Client: The target is plasmid stabilization system protein ParE from Flavobacterium: MKEFKLIISRKAENQIEEVFLNYNLISDKVADNFLIQLYNCFNSINKNPTIFQVFKTHFRQVPIKKYPYLVIYSIENKNTIIILSVFHTSRDPSKKLR
The starting nanobody, numbered sequentially along its chain, is: QVKLEESGGGLVQAGGSLRLSCAASERYFEYTDIAWFRQAPGAEREFVAVIEWDEGRTYYADSVKGRFTISRDNAKVTVYLQMNNLKREDTAVYFCAVLRLGGDIGVESDYRYWGQGTQVTVSS

Here is the predicted structure of the unmutated complex.
Amino acid sequence: MKEFKLIISRKAENQIEEVFLNYNLISDKVADNFLIQLYNCFNSINKNPTIFQVFKTHFRQVPIKKYPYLVIYSIENKNTIIILSVFHTSRDPSKKLR
Amino acid sequence: QVKLEESGGGLVQAGGSLRLSCAASERYFEYTDIAWFRQAPGAEREFVAVIEWDEGRTYYADSVKGRFTISRDNAKVTVYLQMNNLKREDTAVYFCAVLRLGGDIGVESDYRYWGQGTQVTVSS
Repeated sequence: MKEFKLIISRKAENQIEEVFLNYNLISDKVADNFLIQLYNCFNSINKNPTIFQVFKTHFRQVPIKKYPYLVIYSIENKNTIIILSVFHTSRDPSKKLR
Repeated sequence: QVKLEESGGGLVQAGGSLRLSCAASERYFEYTDIAWFRQAPGAEREFVAVIEWDEGRTYYADSVKGRFTISRDNAKVTVYLQMNNLKREDTAVYFCAVLRLGGDIGVESDYRYWGQGTQVTVSS
């Protein structure tokens, strides 16, 4: 049975916390739903990690439903998923990995 | 600024009870797994209990199972540790800590934020 280990990078975790806090200034409900959609996105990646759009060779991106953010991830060692960043779609694309 | 603040420690007789509180400063922590650790004098810090944010599943160290209950109140962004039937070996500084996303419950280095600790002393 294949079960992927999901590792969330410190950068991605800091980004998630920041995005939540910013939305929470606007609305508790908007902030809460952001995390719900983010976790749904993580679940989708874990179920089928190879089906989402590739960029820059082996990095992949998945939009967060209803929010202007992408989850950037890679698959390592055939059974490890690394969440590299949570990136706002209107920002400079060169910053997806930095 | 203090992210987590423990309270409720003190001196208690063996067999007594005490309730610890861990107040978080930000609503984000409603969506994090929060644990209690303890450190006796001269010992390594050890895992006590954790409560998951989703569905509220709990895990306990064998030494406290059946005596301690961890719970959370998201309206107050607070996690509690109810400690019953206290023993002398429960004497320690108790810390609450936030598990990083994807961290392992029992791995101390996977906890990103720590409180300052509250002293619990159990006398005979």

Consultant: All structures and effects on binding here are computed estimates, untested by experiment.

Client: Is p.Gly102Ser, in the binder's CDR3 loop, an upgrade?

Consultant: No, a large predicted downgrade. Gly102 only grazes target Leu6 and Ile8, and the mutant has no reliable pose to explain the loss. The starting design remains our template, the best design so far.

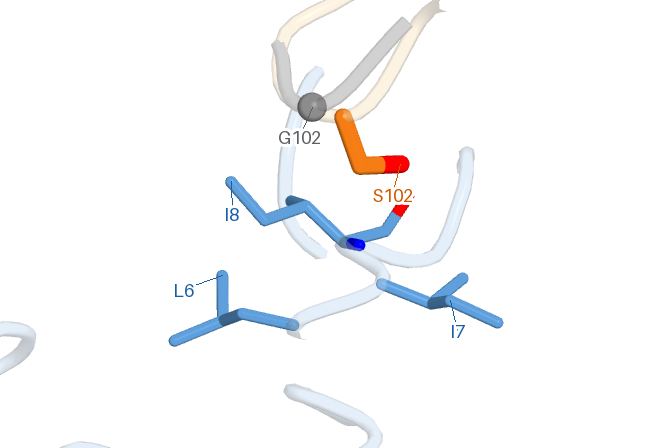
p.Gly102Ser overlaid on the template's pose, with the old residue gray, the new orange, and target Leu6, Ile7 and Ile8 blue. Throughout, dashed lines are the polar contacts of just the one model drawn; only those that persist from model to model count as bonds in the text.

Client: Does p.Arg100Tyr + p.Leu101Ile, in CDR3, reduce affinity?

Consultant: Yes, it is predicted to. Arg100 brushes target Ile8 and Glu13, while Leu101 nestles against both and Ile16, its backbone hydrogen-bonding to Glu13. The mutant cannot be placed confidently, and neither edit can be blamed alone.

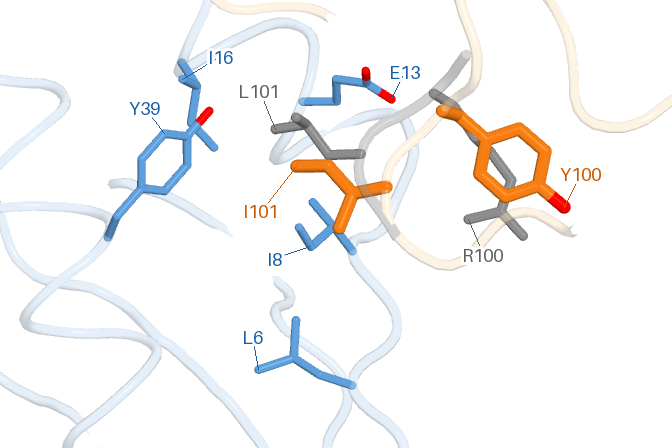
p.Arg100Tyr + p.Leu101Ile overlaid on the template's pose, near target Ile8, Glu13 and Ile16.

Client: Is the CDR2 mutant p.Asp54Ser a weaker or stronger partner?

Consultant: Apparently neither, as modeled. Asp54 has no lasting contact, and serine, in a different pose, only skims target Lys5 and Leu6. The template stays.

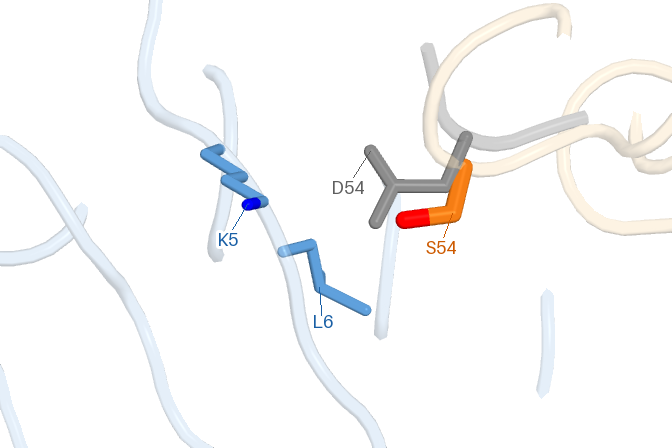
p.Asp54Ser near target Lys5 and Leu6, with the template overlaid on the new pose.

Client: Suppose p.Glu30Gln is introduced into CDR1. What happens to binding?

Consultant: It is expected to improve. Glu30 has no stable contact, whereas glutamine lightly touches target Asp32, and binder Arg27 gains a hydrogen bond to the backbone of target Asp28. Removing a negative charge near these aspartates may help. This mutant becomes the template.

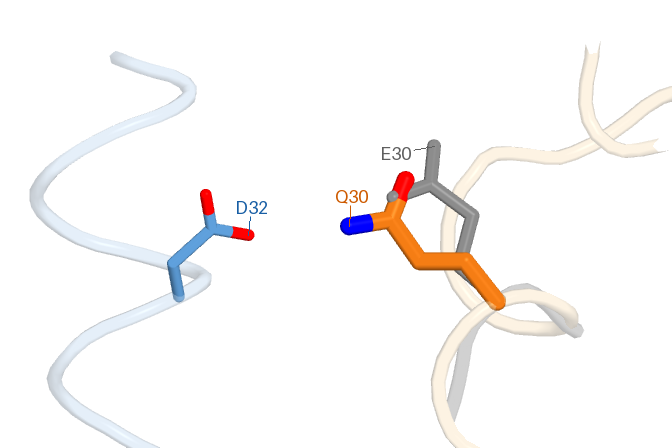
p.Glu30Gln beside target Asp32.

Client: Is p.Arg112Lys, in CDR3, an upgrade?

Consultant: No, a predicted downgrade. Arg112 rests on target Glu13, forms salt bridges with Glu13 and Glu17, and hydrogen-bonds to Asn14. Lysine keeps only the Glu17 bridge, suggesting that charge alone cannot replace arginine's broad, forked tip.

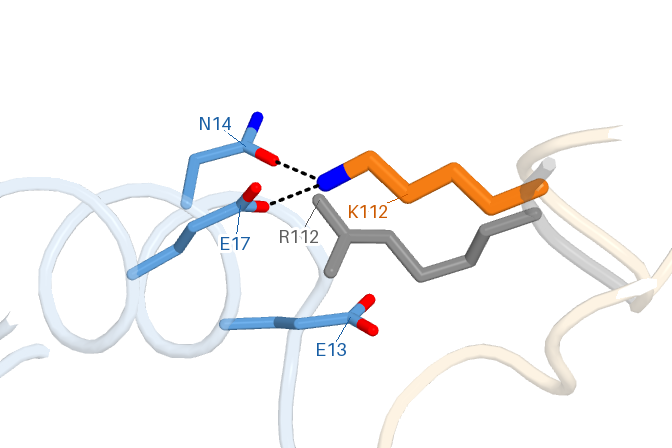
p.Arg112Lys with target Glu13, Asn14 and Glu17.

Client: Does p.Glu26Asp + p.Asp54Ser, across CDR1 and CDR2, reduce affinity?

Consultant: No, it raises predicted affinity, and both edits enter the template. Asp26 lies against target Leu21 as glutamate does, though near the like-charged Glu17, and position 54 has no steady contact either way. These contacts don't explain the gain.

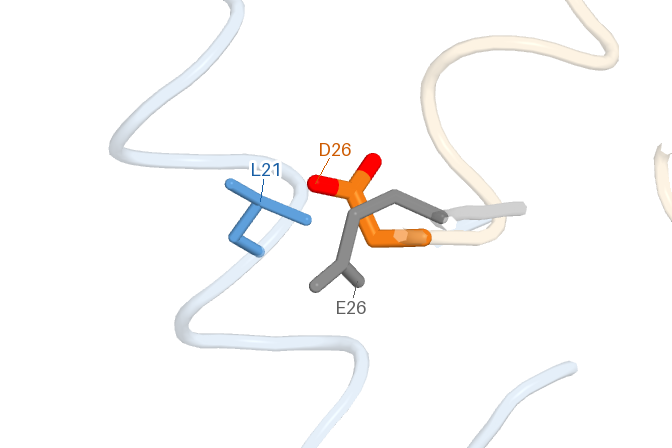
p.Glu26Asp beside target Leu21.

Client: Is the CDR1 mutant p.Asp26Glu + p.Tyr28Phe a weaker or stronger partner?

Consultant: Weaker, the prediction suggests. Phe28 keeps tyrosine's contacts with target Glu17 and Phe20 and adds Ile16 and Leu35, while Glu26 hardly reaches Leu21. Extra hydrophobic contact guarantees no gain, and either edit could be responsible.

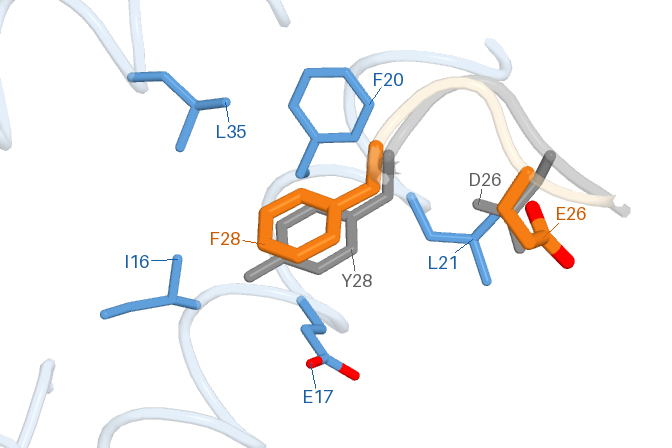
p.Asp26Glu + p.Tyr28Phe with target Ile16, Glu17, Phe20, Leu21 and Leu35.

Client: Suppose CDR1 takes p.Arg27Asp. What happens to binding?

Consultant: It is expected to weaken sharply. Arg27 leans on target Phe20, hydrogen-bonds to Asn24 and forms salt bridges with Asp28 and Asp32. That acidic patch would probably repel aspartate, although the mutant has no dependable pose.

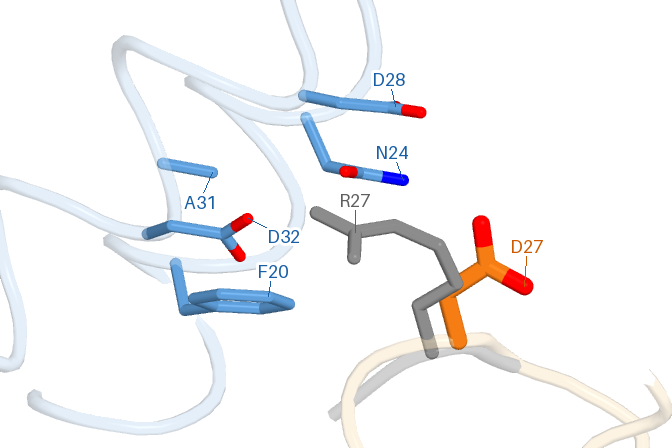
p.Arg27Asp overlaid on the template's pose, near target Phe20, Asn24, Asp28 and Asp32.

Client: Is p.Arg112Thr an upgrade?

Consultant: No, a large computed downgrade. Threonine merely grazes target Glu13, losing arginine's salt bridges and its bond to Asn14, and binder Leu101 also lets go of Glu13. Together with the lysine mutant, this suggests that both charge and hydrogen-bonding reach matter here.

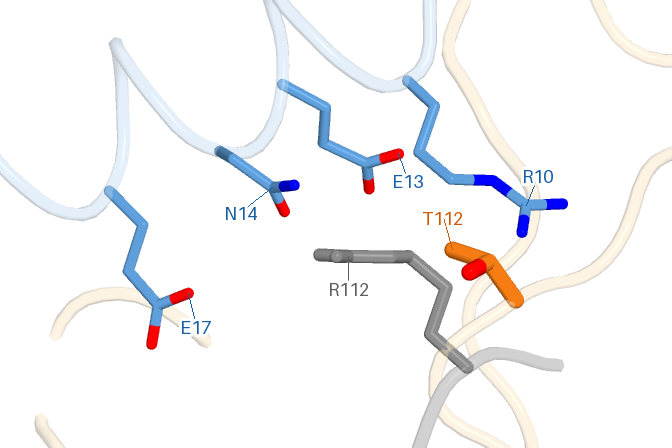
p.Arg112Thr with target Arg10, Glu13, Asn14 and Glu17.

Client: Does p.Leu101Phe reduce affinity?

Consultant: Yes, modeled affinity falls. Phenylalanine keeps target Ile8 and reaches Leu6, Tyr39 and Phe42, but gives up leucine's packing and backbone hydrogen bond with Glu13. Binder Arg112 also loses its links to target Asn14 and Glu17, so the bulkier ring may displace CDR3.

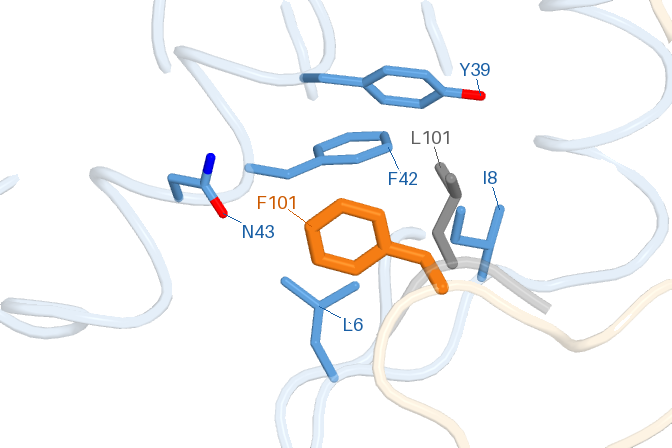
p.Leu101Phe near target Leu6, Ile8, Tyr39 and Phe42, with the template overlaid on the new pose.

Client: Is the p.Tyr28Ile mutant a weaker or stronger partner?

Consultant: Much weaker, by prediction. Tyr28 lies against target Glu17 and Phe20, and isoleucine yields no trustworthy pose. A flat ring may fit this helix surface better than a branched side chain.

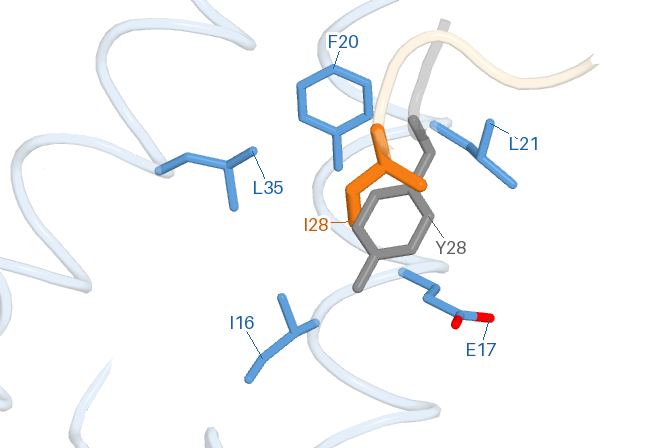
p.Tyr28Ile with target Ile16, Glu17, Phe20, Leu21 and Leu35.

Client: Suppose CDR1 and CDR3 receive p.Tyr31Arg + p.Arg100Tyr. What happens?

Consultant: Predicted binding weakens greatly. Tyr31 sits against target Phe20, Asp32 and Leu35 and hydrogen-bonds to Asp32. Arginine there forms a salt bridge with Asp32 and keeps Leu35, but loses Phe20. Position 100 goes from brushing target Glu13 to resting on Ile7, while binder Leu101 leaves target Ile8 and Glu13. The edits' effects cannot be separated.

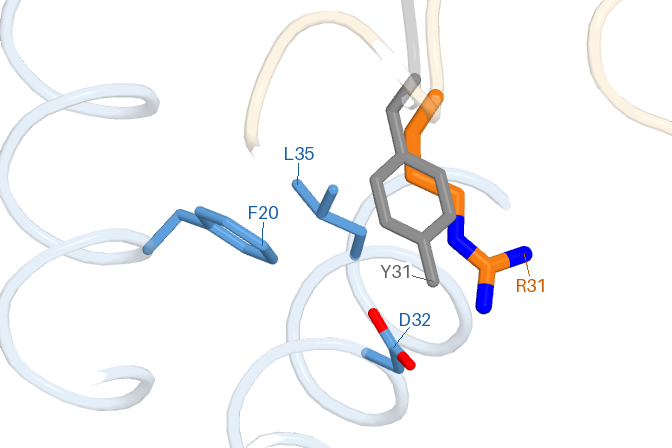
p.Tyr31Arg with target Phe20, Asp32 and Leu35.

Client: Is p.Phe29Ile + p.Arg100Lys, in the same loops, an upgrade?

Consultant: No, a large predicted downgrade. Position 29 loses a faint contact with target Glu17, position 100 still skims Glu13, and binder Arg27 loses its bond to the backbone of target Asp28. Such small changes don't readily explain the drop.

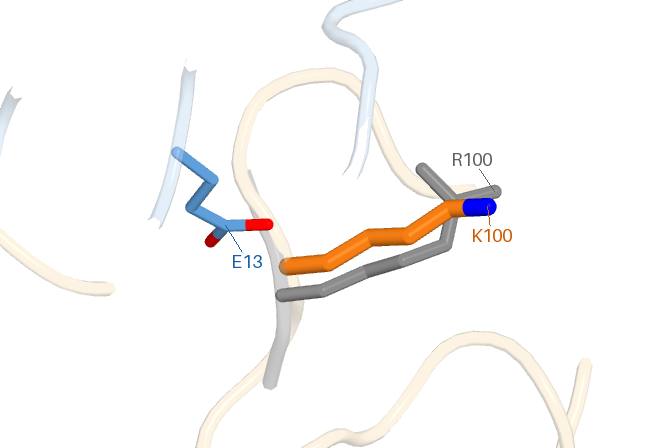
p.Arg100Lys beside target Glu13.

Client: Does p.Tyr113Asp, in CDR3, reduce affinity?

Consultant: Yes, computed affinity falls steeply. Tyr113 touches and hydrogen-bonds to target Glu17, whereas aspartate makes no lasting contact. It is probably too short, and its charge is ill suited to a glutamate.

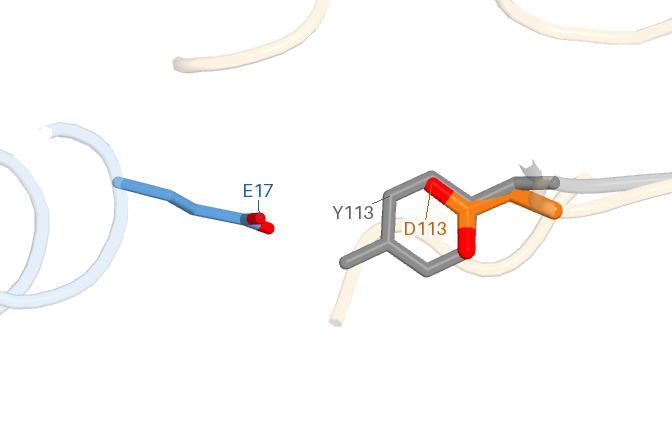
p.Tyr113Asp beside target Glu17.

Client: On the current template, is the p.Gly102Ser mutant a weaker or stronger partner?

Consultant: Stronger, the prediction indicates, so it becomes the template. Glycine has no steady contact here, while serine rests against target Ile7 and hydrogen-bonds to the backbone of Ile8, plausibly anchoring CDR3 to that strand. The same edit fares badly on the starting design, so its value seems to depend on the edits adopted since.

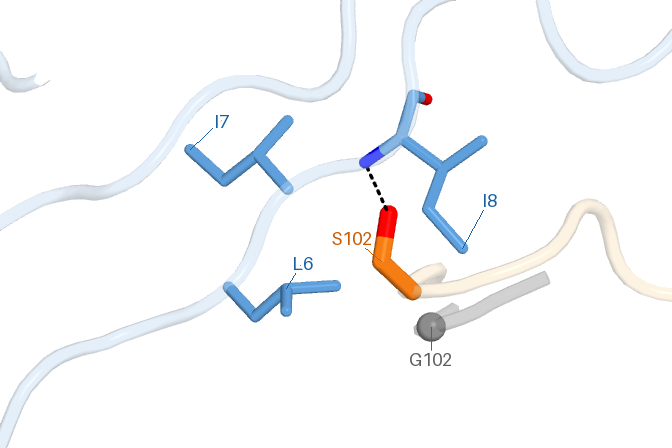
p.Gly102Ser with target Leu6, Ile7 and Ile8.

Client: Suppose p.Asp26Gly + p.Tyr28Asp is introduced. What happens to binding?

Consultant: It is expected to weaken severely, and no reliable pose emerges. The edits replace side chains that cover target Leu21, Glu17 and Phe20. Lost packing, a floppier loop or repulsion from Glu17 could each contribute.

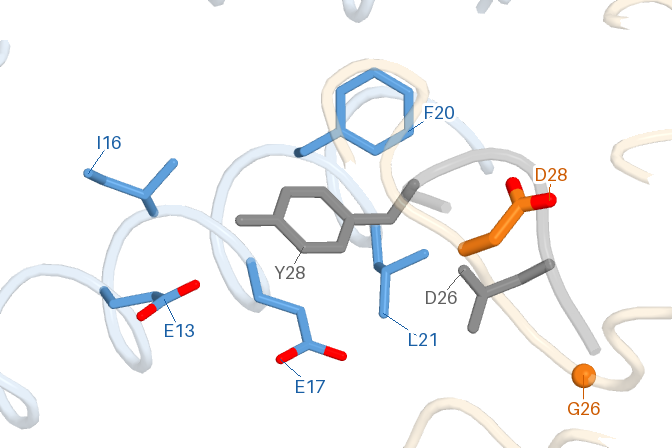
p.Asp26Gly + p.Tyr28Asp overlaid on the template's pose, near target Glu17, Phe20 and Leu21.

Client: Which design is best overall?

Consultant: The one carrying p.Glu26Asp + p.Glu30Gln + p.Asp54Ser + p.Gly102Ser. It has a confidently modeled interface and is predicted to bind far better than the start. Its sequence is: QVKLEESGGGLVQAGGSLRLSCAASDRYFQYTDIAWFRQAPGAEREFVAVIEWSEGRTYYADSVKGRFTISRDNAKVTVYLQMNNLKREDTAVYFCAVLRLSGDIGVESDYRYWGQGTQVTVSS

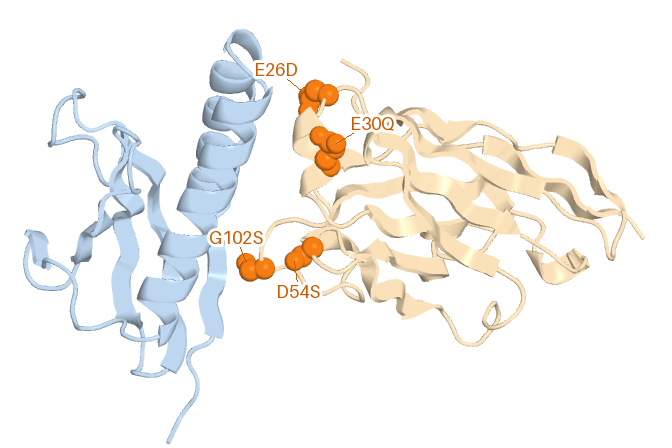
The final complex, with the target pale blue, the binder pale orange and side chains that differ from the start as orange spheres.

Client: What does this target want from a binder?

Consultant: The predictions favor arginines facing its acidic helical patches: binder Arg27 at target Asp28 and Asp32, and binder Arg112 at target Glu13 and Glu17. They favor tyrosines at binder positions 28 and 31 around target Phe20, and at 113 for a hydrogen bond to target Glu17. Binder Trp53 rests on target Tyr39, though no mutant probes it. By the target's strand, leucine suits binder position 101, and serine suits 102 once the other adopted edits are present. Neutral glutamine is preferred to glutamate at binder position 30.

They argue against aspartate at binder positions 27 and 113, isoleucine at 28, a bulky ring at 101, and lysine or threonine at 112. New hydrophobic contacts do not appear to repay the loss of established salt bridges and hydrogen bonds.